Q: One serine on a strand of the target hydrogen-bonds backbone to backbone with the starting nanobody. What are the two proteins?

The target is a bacterial Ig domain-containing protein from Brevibacterium, possibly just one domain of it: MRRSAVLVSHPILTHRAEAASKSCKVSMSNSKPRQYSNTTVKVSKVGSKAKVTTTAHYKTTKTKKSATASTKGTANLNYYISGATPGKKVKVTVTAKKGKTSWSCSTSFTPKRK

The starting nanobody reads: QVQLVETGGGSVQAGDSLTLSCAASERLDDFLNIGWYRQVPGKEREPVAALLVEFDDPNYADSVEGRFTISRDNAKNTMYLRMSSLKPEDTAVYYCAASDTGPKREDYAYWGQGTQVTVSS

Predicted starting complex, target first:
Amino acid sequence: MRRSAVLVSHPILTHRAEAASKSCKVSMSNSKPRQYSNTTVKVSKVGSKAKVTTTAHYKTTKTKKSATASTKGTANLNYYISGATPGKKVKVTVTAKKGKTSWSCSTSFTPKRK
Amino acid sequence: QVQLVETGGGSVQAGDSLTLSCAASERLDDFLNIGWYRQVPGKEREPVAALLVEFDDPNYADSVEGRFTISRDNAKNTMYLRMSSLKPEDTAVYYCAASDTGPKREDYAYWGQGTQVTVSS
């Protein structure tokens, strides 16, 4: 709760920085996709037209994709799930940037045998 | 198991410089965010500097901006905090930290044990 301008000049008593980046929102269209099928990383709450990068962290490889967010701060990035190990969680990290502002968040999916 | 180990703390005079190091047991590129926090007795840990790993994009607390620099050396799995123009109010226990999930304090799951920095006037 912030005080009025009449108070003594001690209005913001925190020394904490803003976080290095803001939180975004992300989910999977299908969090348990079968091998050799598609799933979509659905990103929101980023800046209008921010550059969005998603990274799927597979066991031995990483797959990155990029898109420009809509004017409403959303982006959808499609992943084809080839032979990823069934049952092994794949972390999906999201970063986004527009000017000096950045966002980050994460989700995951777990492949199922085809 | 992720392990983070700080080194480089100590006692210095106001105006001096000091560099803290934090060695990680995993590749730094496997984290989403890395950073430094500090804690004065009786207060909560506060953020000092953070780095969004993907872009090497740093951010700093207002109180240290222009004086402190976060950096990293991937070959050594080590992040750094270069502190210059130190002031008595920089006296604290400094912790390195890392997050796999997001940028907020509550997202940081991995913490070092801390290293003391003491700045005398």
């Amino acid at each position: 709760m912030r005080r009025s301008a009449v108070l003594v000049s001690h209005p913001i008593l925190t020394h904490r920085a803003e976080a290095a980046s803001k939180s975004c929102k992300v989910s999977m269209s299908n969090s348990k996709p079968r091998q050799y099928s598609n799933t979509t990383v659905k990103v929101s709450k980023v800046g209008s037209k921010a550059k969005v990068t998603t990274t799927a962290h597979y066991k031995t490889t990483k797959t990155k994709k990029s898109a420009t967010a809509s004017t409403k701060g959303t982006a959808n990035l499609n992943y084809y799930i080839s032979g990823a190990t069934p049952g092994k969680k794949v972390k999906v990290t999201v970063t986004a940037k527009k000017g000096k502002t950045s966002w980050s968040c994460s989700t995951s999916f777990t492949p199922k045998r085809k | 198991q992720v392990q983070l180990v700080e080194t480089g703390g100590g006692s210095v005079q106001a105006g001096d410089s000091l560099t803290l190091s934090c060695a990680a047991s995993e590749r730094l590129d496997d984290f989403l965010n890395i950073g430094w926090y500090r804690q004065v007795p009786g207060k909560e840990r506060e953020p000092v500097a953070a780095l969004l790993v993907e872009f090497d994009d740093p951010n700093y607390a207002d109180s240290v901006e222009g004086r402190f620099t976060i950096s990293r050396d991937n070959a050594k799995n080590t992040m750094y905090l270069r502190m210059s123009s130190l002031k008595p109010e920089d006296t604290a226990v400094y912790y390195c930290a890392a997050s796999d999930t997001g940028p907020k304090r509550e997202d940081y799951a991995y913490w070092g044990q801390g290293t003391q920095v003491t700045v005398s006037s």

A: That serine is the target's S106, and its partner is the binder's T101 in CDR3, numbering sequentially along each chain. All structures and effects on binding here are computed, not measured. Each step is compared with the parent, the best design up to then.

Q: What does L32Y do? In the binder's CDR1, L32 packs against the target's S104.

A: Predicted binding is much weaker. The variant has no reliable pose, so its contacts are unknown. A tyrosine ring may be too bulky for this spot against the target's strands.

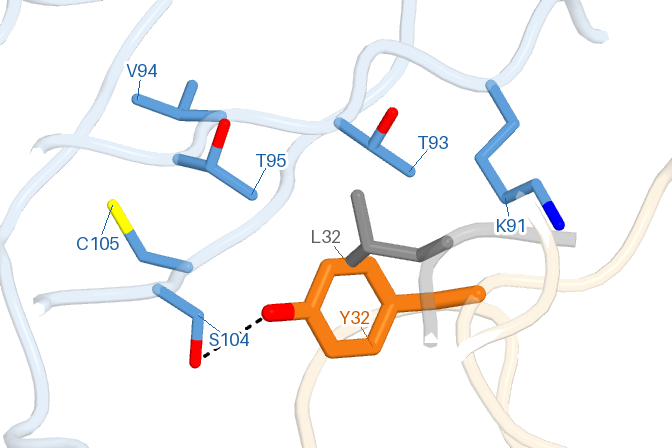
L32Y is shown near the target's T93, T95 and S104, with the old side chain gray, the new one orange and target residues blue. The close-ups each come from a single predicted structure, whose polar contacts are dashed; the discussion ignores those that don't recur across predictions.

Q: And L52F in CDR2, where the leucine rests on the target's T95?

A: It ranks far lower, with no dependable binding arrangement. Phenylalanine keeps the hydrophobic character, so the likelier problem is the size and rigidity of its ring.

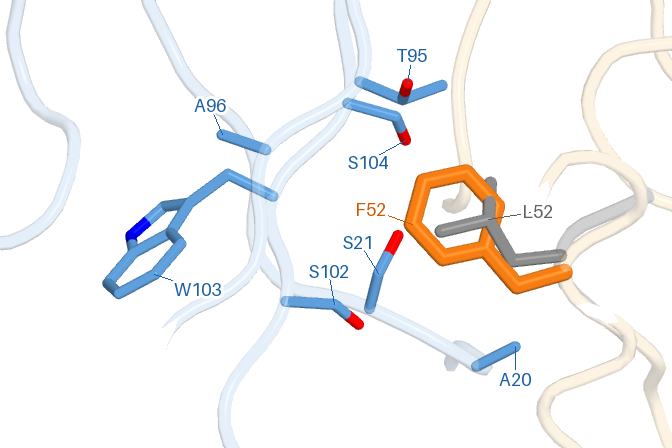
L52F is shown with the target's A20, T95 and W103.

Q: The binder's N59, also in CDR2, lies against A20 in a target loop. How does N59G fare?

A: It outperforms the parent in silico and takes its place. G59 only grazes the target's A19 and A20, and the pose shifts. The binder's D57 gains a hydrogen bond to target S102, while its A50 leaves target A20 and its P103 leaves target K22. Removing the side chain may let the nanobody settle more comfortably.

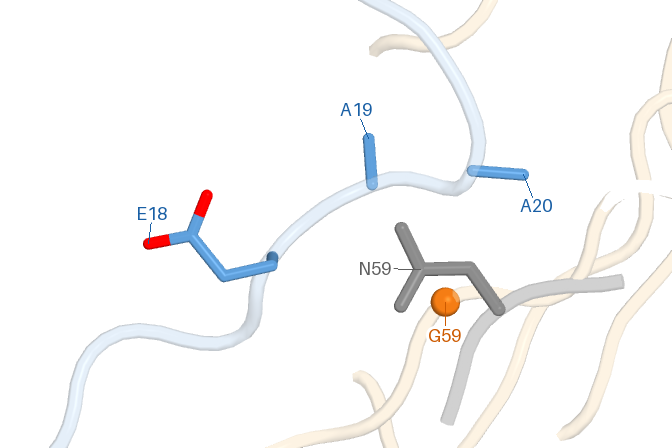
N59G is shown beside the target's E18, A19 and A20.

Q: What about T101V with P103I in CDR3? T101 makes backbone hydrogen bonds to the target's S106, and P103 sits on its S21 and S23.

A: The pair is predicted to be highly damaging, and no trustworthy pose emerges. Valine lacks threonine's hydroxyl and isoleucine lacks proline's backbone constraint. Either could unsettle the loop, but their effects cannot be separated.

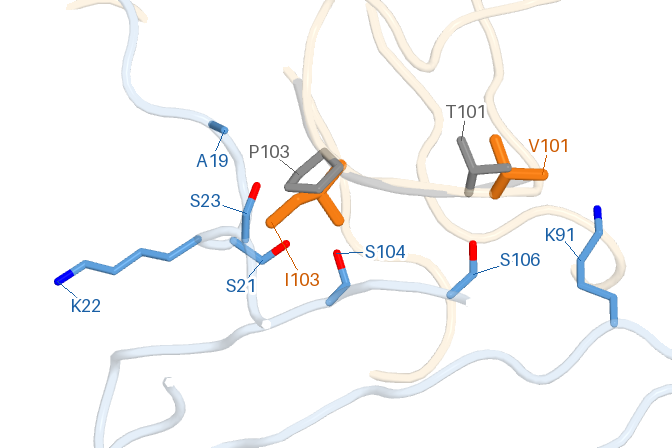
T101V and P103I are laid onto the parent's pose near the target's S21, S23 and S106.

Q: L32D puts a charge where the binder's leucine meets target S104. What happens?

A: This scores far below the parent, and the model cannot place it with confidence. Although the target is rich in lysine, this patch probably gives a carboxylate little in return for shedding its water.

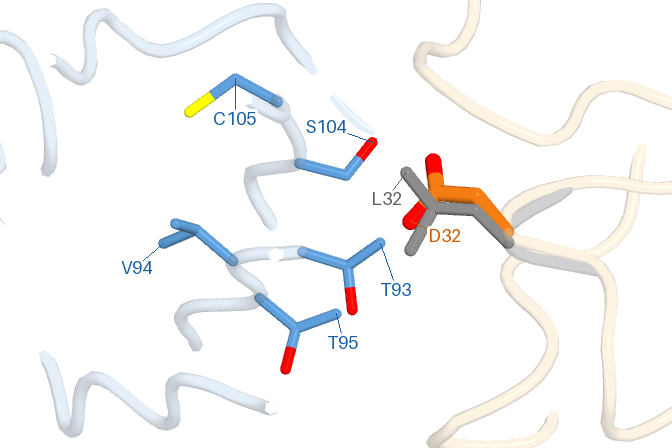
L32D is overlaid on the parent's pose by the target's T93, T95 and S104.

Q: And L32E, a longer acid in place of that same leucine on target S104?

A: Predicted binding is again much weaker, without a credible pose. Taken with tyrosine and aspartate, this suggests that position 32 suits a medium-sized, nonpolar side chain.

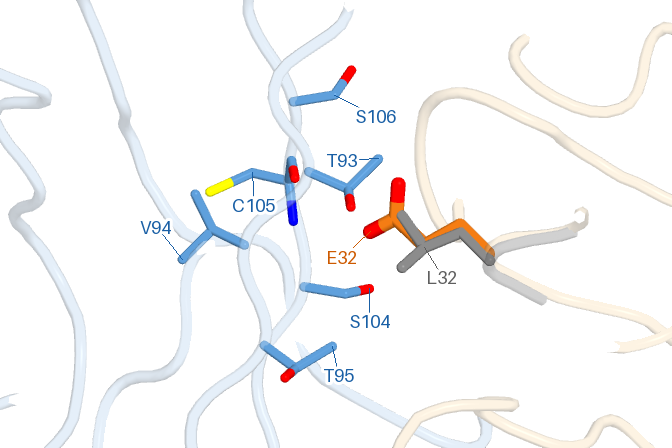
L32E is overlaid on the parent's pose near the target's T93, S104 and S106.

Q: F55 in the binder's CDR2 lies across the target's T95 and K97. What comes of F55Q?

A: It ranks lower. Q55 packs on T95 and hydrogen-bonds to it, but loses K97. The binder's D30 gains a backbone hydrogen bond to target K91, its L32 and L52 pack on target T93 and T95 respectively, and its E54 stops packing on T95. These gains apparently do not make up for a ring lying along the lysine's hydrocarbon stem.

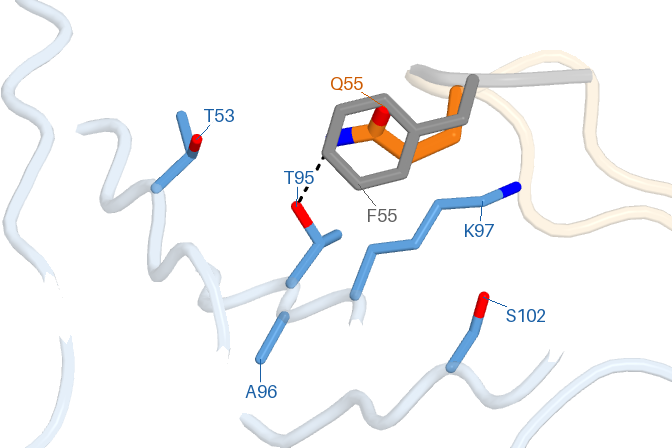
F55Q is shown with the target's T95, A96 and K97.

Q: How about E54A with D57E in CDR2? E54 forms a salt bridge with the target's K64, and both packs on and hydrogen-bonds to its T95. D57 pairs with target K97 and hydrogen-bonds to S102.

A: The combination is predicted to be tolerated, ranking about level, so the parent stays. E57 keeps the aspartate's interactions, while A54 only brushes T95. The bridge to K64 seems dispensable, unless one replacement offsets the other.

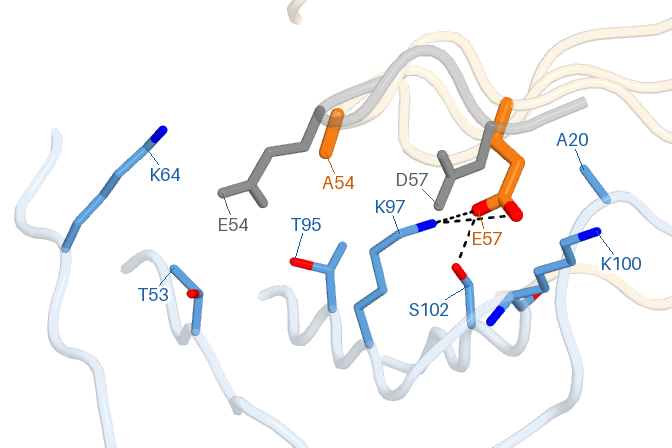
E54A and D57E are shown with the target's K64, T95, K97 and S102.

Q: In this parent, the binder's L52 just skims the target's A20, S21, T95, S102, W103 and S104. What does L52Y give?

A: It underperforms by a wide margin in silico, and its placement is uncertain. As with phenylalanine, the ring probably needs more room than exists between the target's loop and strands.

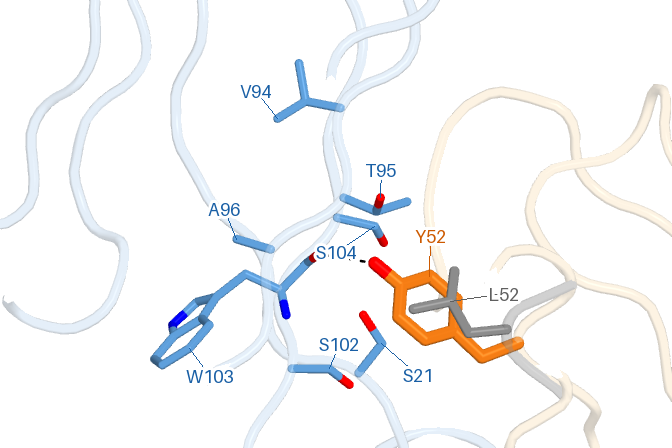
L52Y is shown among the target's S21, T95, W103 and S104.

Q: N33 in the binder's CDR1 hydrogen-bonds to the target's S104. What is the effect of N33S?

A: Predicted binding is weaker. S33 makes no consistent contact with the target. Serine can form hydrogen bonds too, but it is probably too short to span this gap.

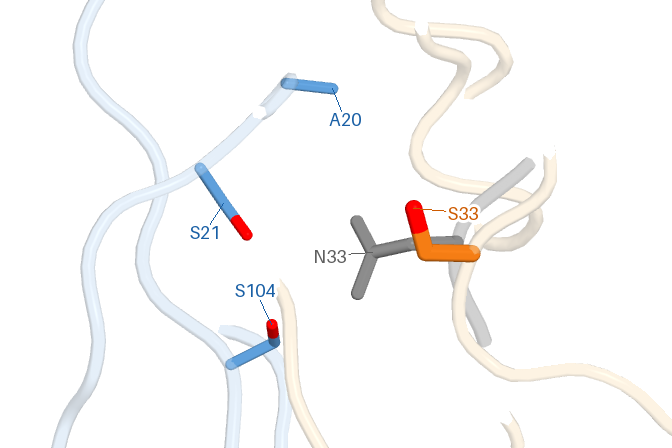
N33S is shown near the target's A20, S21 and S104.

Q: What does P103L do alone, replacing the binder's proline against target S21 and S23?

A: The variant ranks far lower and has no convincing pose. A replacement here is thus enough for a large predicted loss, even with T101 intact. Proline may hold CDR3 in shape, or its compact ring may simply fit best.

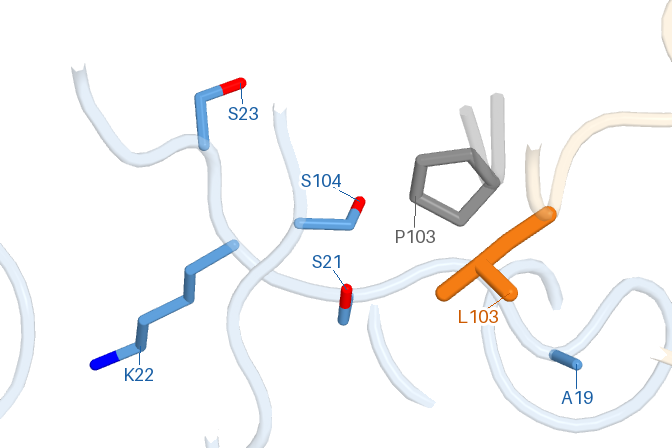
P103L is shown with the target's S21, K22 and S23.

Q: The binder's G59 makes only glancing contact with target A19 and A20. And G59D?

A: It scores below the parent. D59 packs on both alanines, and the binder's P103 regains target K22, so more contact need not mean a higher rank. Both aspartate and asparagine trail glycine, suggesting that a polar side chain is unwelcome beside these alanines. The target's nearby E18 might also repel the acid.

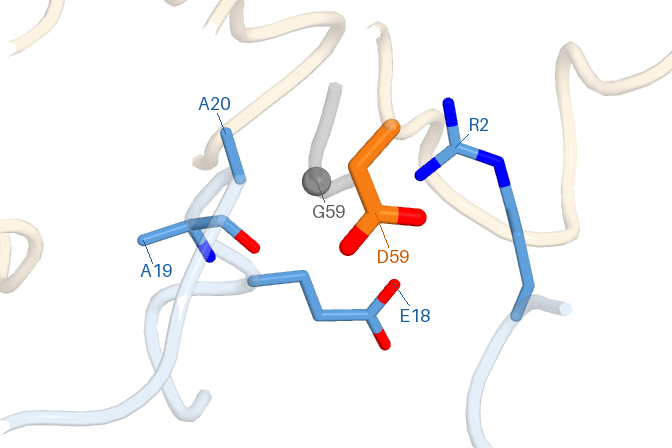
G59D is shown beside the target's E18, A19 and A20.

Q: What about F55I together with P103D? The binder's F55 covers target T95 and K97, and its P103 touches target S21 and S23.

A: Together they are predicted to be severely damaging, leaving no reliable pose. Losing the proline could be sufficient, given P103L, but this step cannot divide the blame.

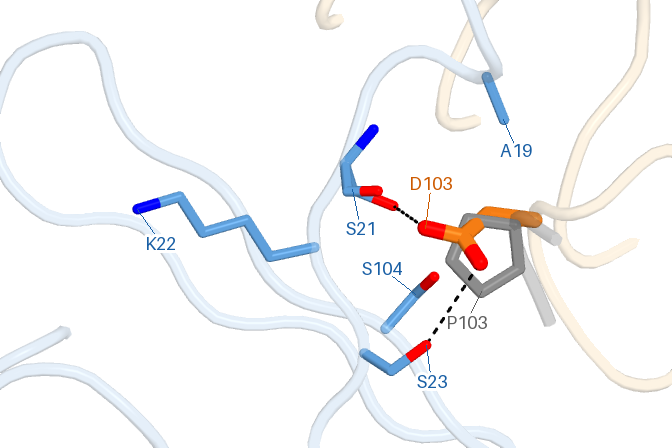
P103D is shown near the target's S21, K22 and S23.

Q: How does L52A fare? The binder's leucine still lightly touches target A20, S21, T95 and S102 through S104.

A: Predicted binding is stronger, and this becomes the parent. A52 packs on target A20. The binder's L32 moves from target S104 to T93, its F55 adds A96, and its P103 recovers K22, though its N33 and D57 lose their hydrogen bonds to S104 and S102. Alanine ranks above leucine and both aromatics far below it, which points to a cramped space.

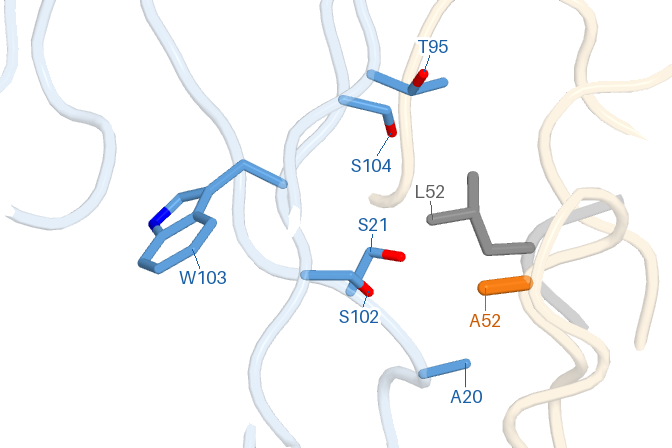
L52A is shown with the target's A20, T95 and S104.

Q: Consider E54A with K104Y. The binder's E54 now packs on and hydrogen-bonds to target T95, while its K104 in CDR3 hardly reaches target S23.

A: This pair ranks higher, and both replacements are carried forward. A54 still packs on T95. Y104 lies against the target's A19, K22 and S23 and hydrogen-bonds to the backbone of S23, while the binder's N33 recovers its bond to target S104. The tyrosine's new contacts, and one less positive charge near target K22, are plausible causes, but neither replacement is tested alone.

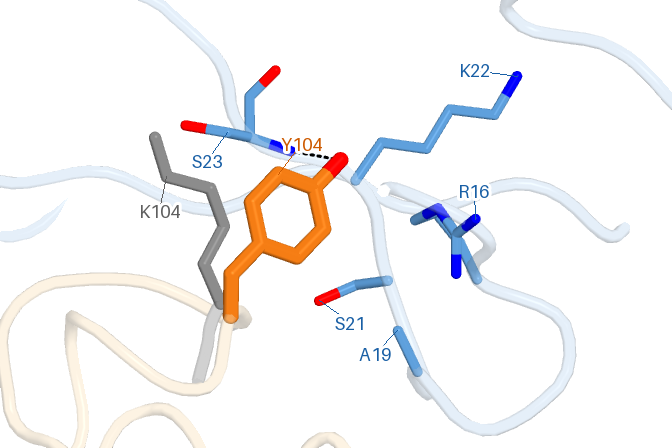
K104Y is shown with the target's A19, K22 and S23.

Q: The binder's F55 now spreads over target T95, A96, K97 and S102. What does F55I do by itself?

A: It underperforms the parent in silico. I55 packs on target T53, T95 and K97, and the pose shifts. The binder gains contacts from L32 to target C105, from A54 to K64 through a backbone hydrogen bond, and from D57 to K97 by packing. However, its A52 and A54 come off target A20 and T95, and its T101 loses a backbone hydrogen bond to S106. Since glutamine also ranks lower, the flat ring seems to matter beyond hydrophobicity alone.

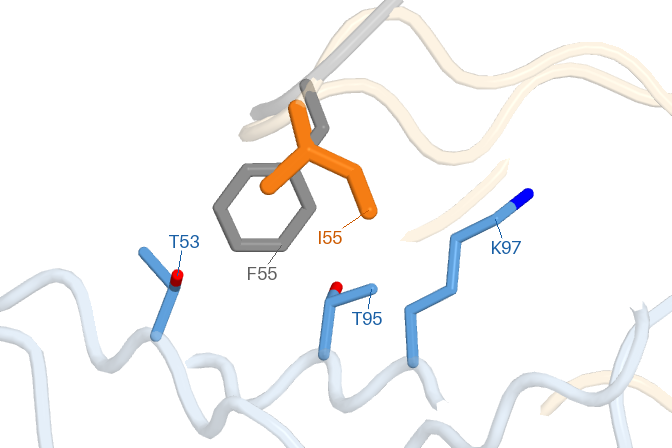
F55I is shown with the target's T53, T95 and K97, with the parent laid onto the new pose.

Q: And Y104W? The binder's tyrosine packs on target A19, K22 and S23 and bonds to the S23 backbone.

A: It scores far below the parent, with no secure pose. Tryptophan is larger and lacks the hydroxyl, so it may neither fit this loop nor reproduce the hydrogen bond.

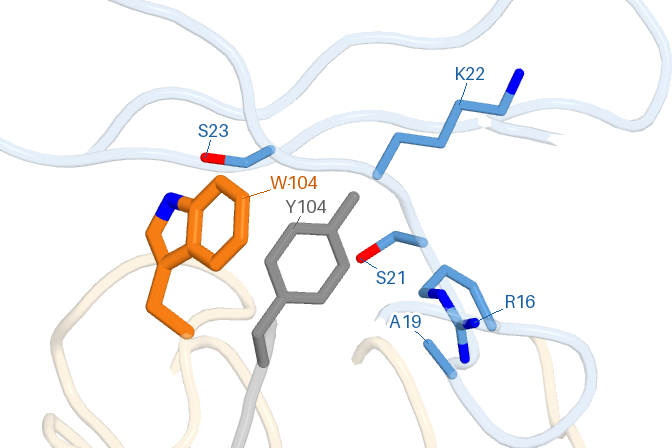
Y104W is laid onto the parent's pose by the target's A19, K22 and S23.

Q: Which design is best overall?

A: The one carrying L52A, E54A, N59G and K104Y. It ranks far higher than the start and has a confidently predicted interface. Its sequence is: QVQLVETGGGSVQAGDSLTLSCAASERLDDFLNIGWYRQVPGKEREPVAALAVAFDDPGYADSVEGRFTISRDNAKNTMYLRMSSLKPEDTAVYYCAASDTGPYREDYAYWGQGTQVTVSS

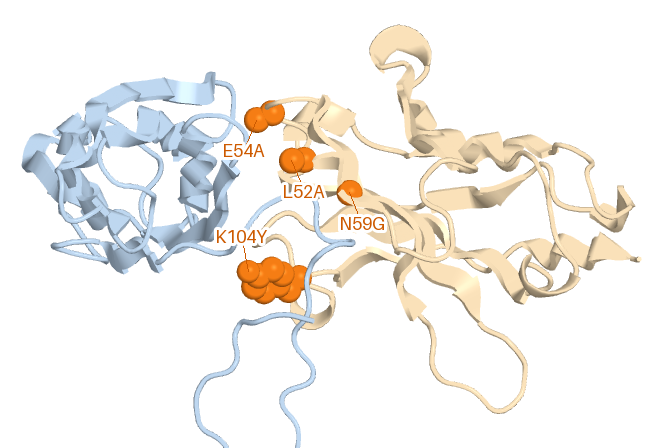
The final complex is shown with the target pale blue, the binder pale orange and the side chains that differ from the start as orange spheres.

Q: What does this target want from a binder?

A: The predictions favor acids facing its lysines: the binder's D30, D57 and D100 pair with target K62, K97 and K91, though these bridges are never tested by removal. Along the target's strands, they favor leucine at binder position 32 against T93 and S104, asparagine at 33 to reach S104, and phenylalanine at 55 across T95 to K97. The binder's T101 pairs its backbone with target S106.

Against the target's loop, they favor the binder's compact P103 on S21 to S23, and Y104 with its bond to the S23 backbone. Small residues suit the rest of CDR2, with alanine at 52, glycine at 59, and alanine apparently sufficient at 54. They disfavor rings at binder positions 32 and 52, acids at 32 and 59, a shorter side chain at 33, tryptophan at 104, and giving up either F55 or P103.